Recognition of a fatty acid desaturase domain-containing protein by an antibody Fv

The surface that this antibody covers is mostly helical and rich in charged side chains. It belongs to a fatty acid desaturase domain-containing protein from Verrucomicrobiota, and it presents lysines, arginines, several acidic residues and a tryptophan.

Target sequence: MLTDRTKFIRWYVSPYNRLKQIPRGDGAFVALSMGFFLCERYYRIKSNTITQHNKTEPFLKKAAWDFDCDLKLFRHFWFLFRHGMQHQGQPKKKIKDYQLGGKTYRYKWMIGAEFGERPSLCVNNGRKIIAINPWKFTRFMLTRFIRNPEILRRSISHSLGDIFPLPPGCQCSEKPY

Starting heavy and light variable domains: VH: EVQLQESGPSLVKPSQTLSLTCSVTGDSITIFIYSWIRKFPGNKLEYMGYISPGGVTLYHPSLKSRISITRDTSKNQHYLQLSSVTTEDTATYYCANLELGYWGEGTLVTVSA VL: DIVLTQSPATLSVTPGDSVSLSCRASQSIDNELHWYQQKSHESPRLLIKYANTRASGIPSRFSGSGSGTDFTLSINSVETEDFGMYFCQQDYEKPVTFGGGTKLEIK

Here is the predicted structure of the unmutated complex.
Amino acid sequence: MLTDRTKFIRWYVSPYNRLKQIPRGDGAFVALSMGFFLCERYYRIKSNTITQHNKTEPFLKKAAWDFDCDLKLFRHFWFLFRHGMQHQGQPKKKIKDYQLGGKTYRYKWMIGAEFGERPSLCVNNGRKIIAINPWKFTRFMLTRFIRNPEILRRSISHSLGDIFPLPPGCQCSEKPY
Amino acid sequence: EVQLQESGPSLVKPSQTLSLTCSVTGDSITIFIYSWIRKFPGNKLEYMGYISPGGVTLYHPSLKSRISITRDTSKNQHYLQLSSVTTEDTATYYCANLELGYWGEGTLVTVSA
Amino acid sequence: DIVLTQSPATLSVTPGDSVSLSCRASQSIDNELHWYQQKSHESPRLLIKYANTRASGIPSRFSGSGSGTDFTLSINSVETEDFGMYFCQQDYEKPVTFGGGTKLEIK
Repeated sequence: MLTDRTKFIRWYVSPYNRLKQIPRGDGAFVALSMGFFLCERYYRIKSNTITQHNKTEPFLKKAAWDFDCDLKLFRHFWFLFRHGMQHQGQPKKKIKDYQLGGKTYRYKWMIGAEFGERPSLCVNNGRKIIAINPWKFTRFMLTRFIRNPEILRRSISHSLGDIFPLPPGCQCSEKPY
Repeated sequence: EVQLQESGPSLVKPSQTLSLTCSVTGDSITIFIYSWIRKFPGNKLEYMGYISPGGVTLYHPSLKSRISITRDTSKNQHYLQLSSVTTEDTATYYCANLELGYWGEGTLVTVSA
Repeated sequence: DIVLTQSPATLSVTPGDSVSLSCRASQSIDNELHWYQQKSHESPRLLIKYANTRASGIPSRFSGSGSGTDFTLSINSVETEDFGMYFCQQDYEKPVTFGGGTKLEIK
């Protein structure tokens, strides 16, 4: 029987390490995407908002706190990167902040190994850039899961056996009824 | 199996600096926020401040002019310094990881002449 | 700062009674309220996190409820080991604050 820790290492930590070995940082967007869903999972468990899919501010506040990041910057980072990557495969170029009256904000984005684990705001010729190290951001979340046994247990399904077995008695069909 | 242990002098004279050490075993102090909290005679708890995973500190406004929290990651220890103490600083001092619910045993520090 | 007001200050009961302890926040803190027990000469012990979730190893006679500004810790059938101090704590915003405490004592 695999422990929850062993499952988490095999399912998330090991693939992360493989992505990091891809030359020129070509695994960076995939690693960053993992960081975002792990961050959301961790902080939704922590803030008891797992079933409240449209409620984002409570978990963003807790994440920003742990990352030592200004909440406004972390929120803008989240909507620029997370939403863009989910729907378009790359960060957006503008977002609306409904916590600030629906005002539109425009950003450029950067990812790179020279940046830190938390988002940073850079300004060049009046243009605002939100930057992140995709590897450090994601590693921050991987480490926190491993070192928090309660959240780790709640994140790993005990109803599934080893990696991806069919449940007993499960019959699957590709044909319509 | 995370353990926190406070250590330092149990008696400090007024106007001196109170210095305490929190030793952590079973986890790295660079993963979670670690906090200092004190309990006064009469059972009142006061949150004093914290040090973040990244080494950033935050202090209660009433203590900001007198408090310093630092750490040594190689020793897995963090430290509290409180300057210019008075008898009103007599309390039991705790270090804690509030996220995981781990507290040290506490150390009573008495400030008296 | 967010002020947490606990009531009553002292609650005297006989073992077997069921009790409720109140914590009121000076502003909405959603569900970000936690309950601690502290017995004499011991460190605080986390009982309830996020208003209603028992911490690991906490007996089922402890339960929490509430959201926003009004929170309740309930102890169903108090046992002799339950006497001591109870504190609420918020981490909705910085700085973290504690309530003034409720002393649960034997009648």

All structures and effects on binding described here are computed estimates, and none has been measured. Numbering runs sequentially along each chain and follows no antibody scheme. Binder residues are marked heavy or light, and unmarked residues belong to the target.

Initially, heavy D27, heavy I31 and heavy F32 gather around R147, while heavy E99 pairs with K46 and R144. The light chain offers acidic partners to K61 and K62, and both chains lean on W65. Each mutant is built on and compared with the baseline, meaning the best design so far.

The first mutant carries light Y92K, and the predicted effect is strongly unfavorable for binding. The tyrosine lies against K61 and hydrogen bonds to it through its own backbone. With lysine there, the antibody cannot be placed reliably. Repulsion between the lysines is a plausible cause, and the starting design remains the baseline.

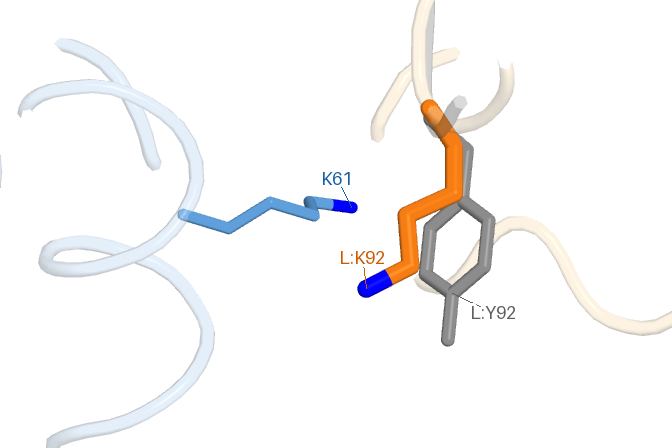
Light Y92K is overlaid on the baseline pose beside K61, with the old side chain gray, the new one orange and target residues blue. The close-ups each come from a single predicted structure, whose polar contacts are dashed; some don't hold up in repeat predictions, and the text doesn't count them.

For binding to the target, heavy G54H with light Y50N is predicted to be beneficial. The glycine only grazes D68, whereas histidine rests against F67, D68, E117 and F140 and hydrogen bonds to the acidic pair. Light N50 keeps the tyrosine's hydrogen bond to the K46 backbone but gives up its packing against K46 and S47. The histidine seems to fill unused space, although the replacements are not tested separately. Both enter the baseline.

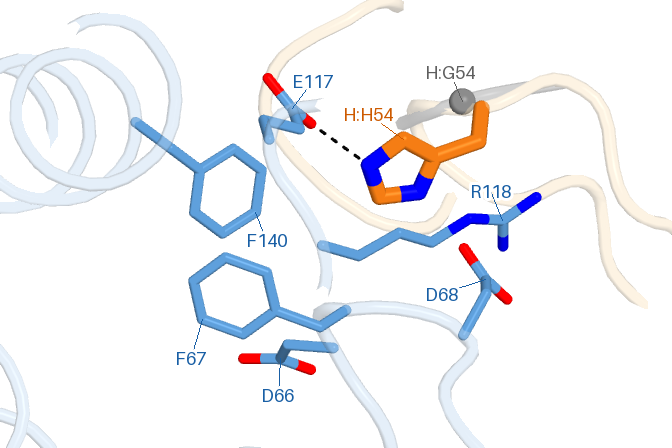
Heavy G54H is shown with D66, F67, D68, E117, R118 and F140.

The sequence containing heavy I33R is expected to bind more tightly. Isoleucine scarcely reaches W65 and D66. Arginine lies against the tryptophan and forms a salt bridge with D66, as suits a long side chain with a flat, positive tip. These gains apparently outweigh its closeness to the like charge of K46. Heavy Y50 also takes up packing against W65 as light V96 loses it. The replacement is carried forward.

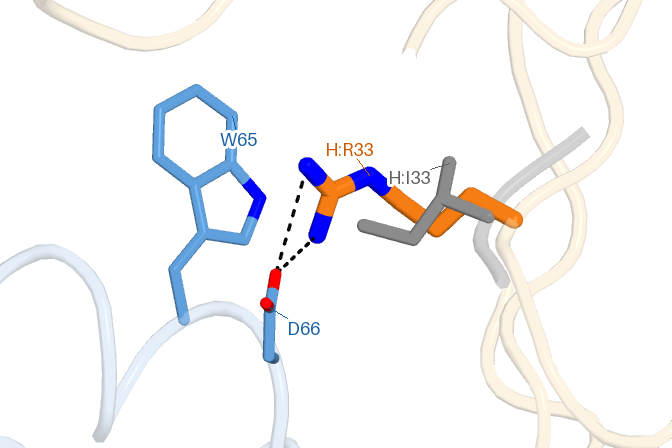
Heavy I33R is shown with W65 and D66.

When heavy R33K, light S56T and light D91Y are put into the binder, predicted affinity falls sharply. The lysine stays on W65 but pairs with D68 instead of D66. Light Y91 trades a salt bridge to K62 for packing and a backbone hydrogen bond, and light T56 loses a marginal contact with R153. Heavy Y50 and heavy H54 also lose their packing against W65 and F140, respectively. Disturbed charge pairing may explain the fall, and the baseline stands.

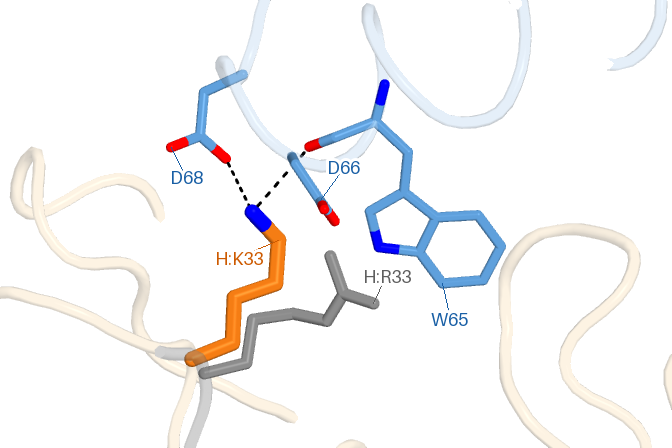
Heavy R33K is shown with W65, D66 and D68.

If heavy D27W is applied, binding is predicted to go down. Aspartate forms a salt bridge with R147, whereas tryptophan merely rests against it. A bulky neutral ring seems a poor exchange for a small complementary charge, and the aspartate is kept.

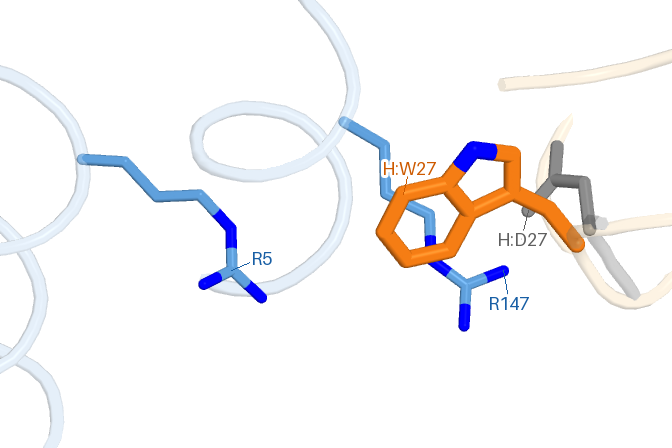
Heavy D27W is shown with R5 and R147.

Taken together, heavy R33H and light E32K appear in the prediction to disfavor binding. Histidine touches W65 and D66 without the arginine's salt bridge. Light K32 abandons the glutamate's pairing with K62 and turns to S47 and the K46 backbone. New packing by heavy P53 against F140 and light V96 against W65 apparently fails to compensate. Neither replacement is retained.

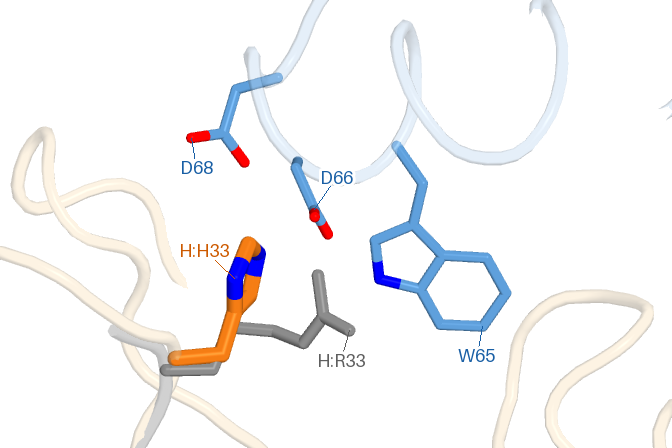
Heavy R33H is shown with W65, D66 and D68.

The next mutant combines heavy I31T, light D91W and light E93Y, with a strongly unfavorable predicted effect. In the baseline, heavy I31 lies against T143 and R147, light D91 pairs with K62, and light E93 brushes W65. The mutant has no dependable placement, so its contacts cannot explain the result. Removing acids near the target's lysines may contribute. The baseline is unchanged.

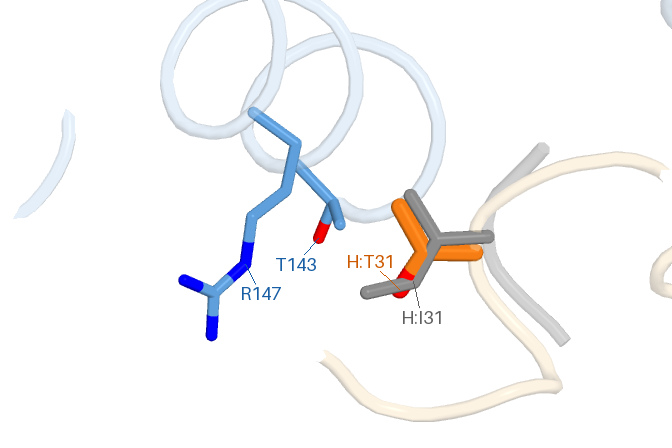
Heavy I31T is shown with T143 and R147.

For modelled binding, heavy D27Q with heavy F32D is very harmful. The pair removes the charge that engages R147 and the ring that lies against R144 and R147, and no trustworthy pose emerges. Although aspartate might seem suited to arginines, it probably cannot stand in for a broad aromatic face. The mutant is set aside.

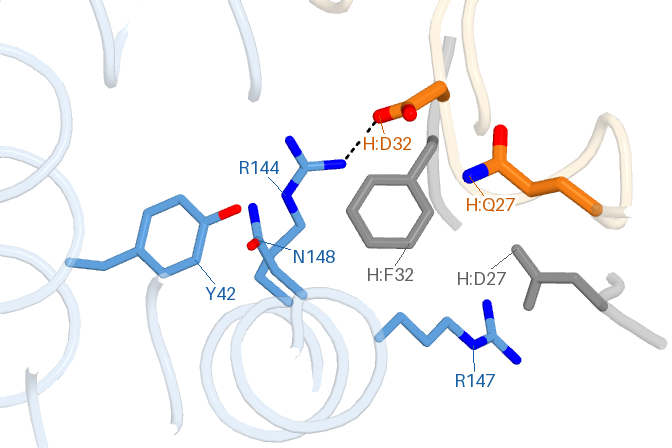
Heavy F32D and heavy D27Q are shown with Y42, R144, R147 and N148.

The sequence containing heavy D27T and light Y92S is predicted to bind about as tightly as the baseline. Threonine loses the salt bridge to R147. Serine, however, hydrogen bonds to K61, which the tyrosine only skims in this baseline, and light E93 gains a salt bridge to the same lysine. Loss and gain may cancel, and the baseline stays.

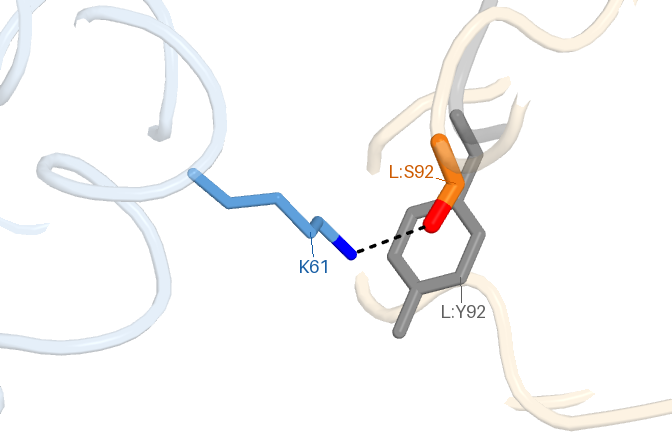
Light Y92S is shown with K61.

When heavy F32Y, light E32D and light N50D are introduced, computed affinity holds. Tyrosine preserves the packing against R144 and R147, and light D32 still pairs with K62. Light D50 adds salt bridges to K46 and K62, but heavy Y50 lets go of W65 and heavy R33 switches from D66 to D68. The added charge pairing brings no evident net gain, and the mutant is not adopted.

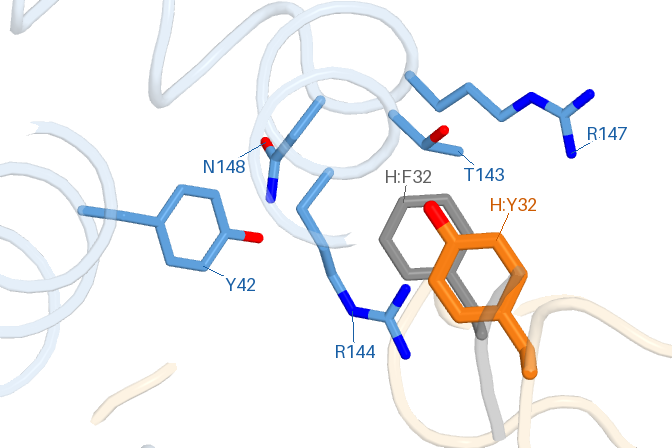
Heavy F32Y is shown with Y42, T143, R144, R147 and N148.

If heavy D27P, heavy F32L and light Y92H are applied, binding is expected to drop steeply. The acid and the ring facing R147 are again removed together, along with the light chain tyrosine's faint contacts with K61 and W65. The resulting pose is too uncertain to read. Leucine may be a poor substitute for the ring, or proline may distort the loop. The baseline is kept.

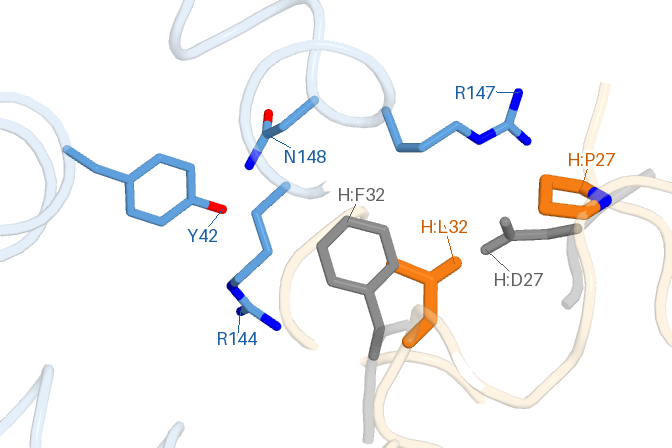
Heavy F32L and heavy D27P are overlaid on the baseline pose with Y42, R144, R147 and N148.

Taken as a pair, heavy I31L and heavy P53N appear neutral for predicted binding. Leucine keeps the backbone hydrogen bond to R144 but loses packing against T143 and R147. Asparagine hydrogen bonds to E117, where proline made only glancing contact with D68 and R144. Heavy F32 gains contact with T143 while heavy Y50 leaves W65. The exchanges seem to balance, and neither replacement is carried forward.

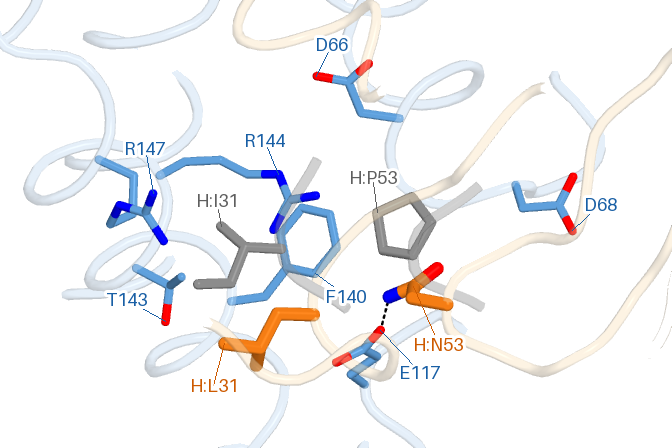
Heavy I31L and heavy P53N are shown with D66, D68, E117, F140, T143, R144 and R147.

With heavy F32I and light E93R, the predicted effect is strongly unfavorable. The first replacement takes the ring away from R144 and R147. The second reverses a charge at the fringe of W65, near the target's lysines. Either could be responsible, since no reliable complex is obtained, and both are discarded.

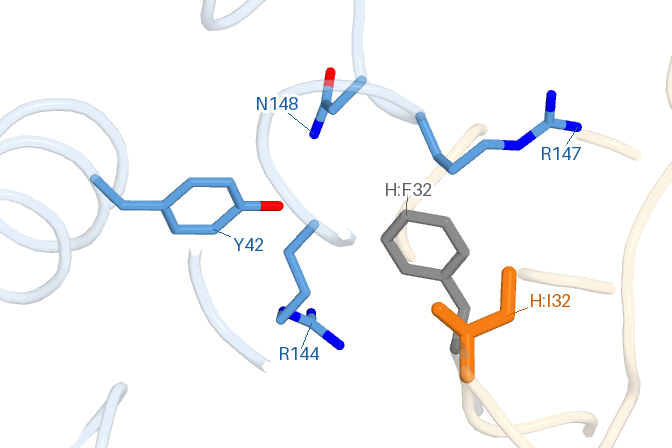
Heavy F32I is overlaid on the baseline pose with Y42, R144, R147 and N148.

For predicted binding, the combination of light E32S, light T53Q and light V96I is highly beneficial. Serine holds K62 by a hydrogen bond in place of a salt bridge. Glutamine reaches farther than threonine, which hardly meets R154, so it lies against that arginine and hydrogen bonds to the I45 backbone. Isoleucine touches W65, where valine had no lasting contact. Elsewhere, heavy R33 adds a salt bridge to D68 and heavy H54 reaches R118, while heavy Y50 leaves W65 and heavy E99 loses its pairing with R144. A closer fit probably underlies the gain, though no single replacement can be credited. All three enter the baseline.

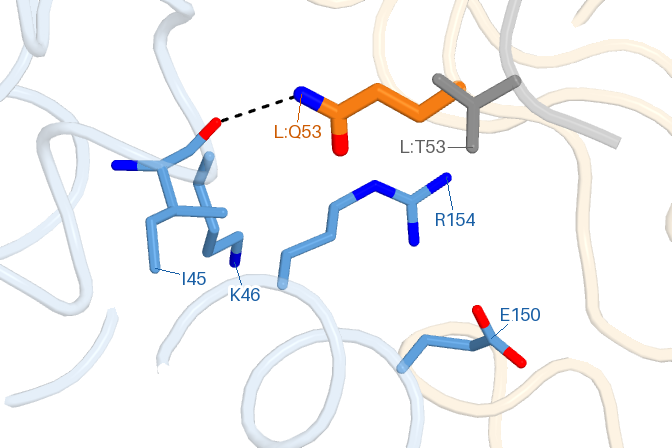
Light T53Q is shown with I45, K46, E150 and R154.

The best design overall thus carries heavy I33R, heavy G54H, light E32S, light Y50N, light T53Q and light V96I. Its interface is modelled with confidence, and it is predicted to bind far better than the start.

Final sequences: VH: EVQLQESGPSLVKPSQTLSLTCSVTGDSITIFRYSWIRKFPGNKLEYMGYISPHGVTLYHPSLKSRISITRDTSKNQHYLQLSSVTTEDTATYYCANLELGYWGEGTLVTVSA VL: DIVLTQSPATLSVTPGDSVSLSCRASQSIDNSLHWYQQKSHESPRLLIKNANQRASGIPSRFSGSGSGTDFTLSINSVETEDFGMYFCQQDYEKPITFGGGTKLEIK

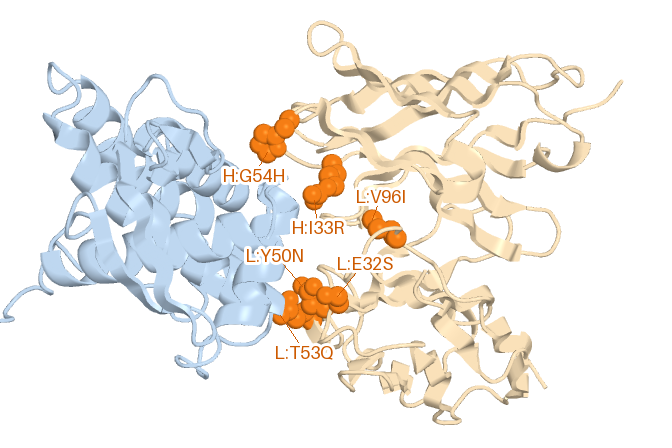
The whole final complex is shown with the target pale blue, the binder pale orange and side chains that differ from the start as orange spheres.

The predictions favor a binder that surrounds W65 and engages the acids nearby. Arginine at heavy 33 serves both purposes, histidine at heavy 54 hydrogen bonds to D68 and E117, and isoleucine at light 96 adds nonpolar contact with the tryptophan. Against R144 and R147 they favor an aromatic ring at heavy 32, either phenylalanine or tyrosine, supported by an aliphatic residue at heavy 31. Aspartate suits heavy 27, though threonine is tolerated in one combination. Toward I45, K46 and K62, the best design offers neutral polar side chains at light 32, 50 and 53, and acids are also accommodated at the first two.

The predictions disfavor lysine at light 92 and tryptophan at heavy 27. With less certainty, because the evidence comes from combined replacements, they also disfavor positive charge at light 32 or 93, large rings in place of light D91, lysine or histidine at heavy 33, and loss of the ring at heavy 32.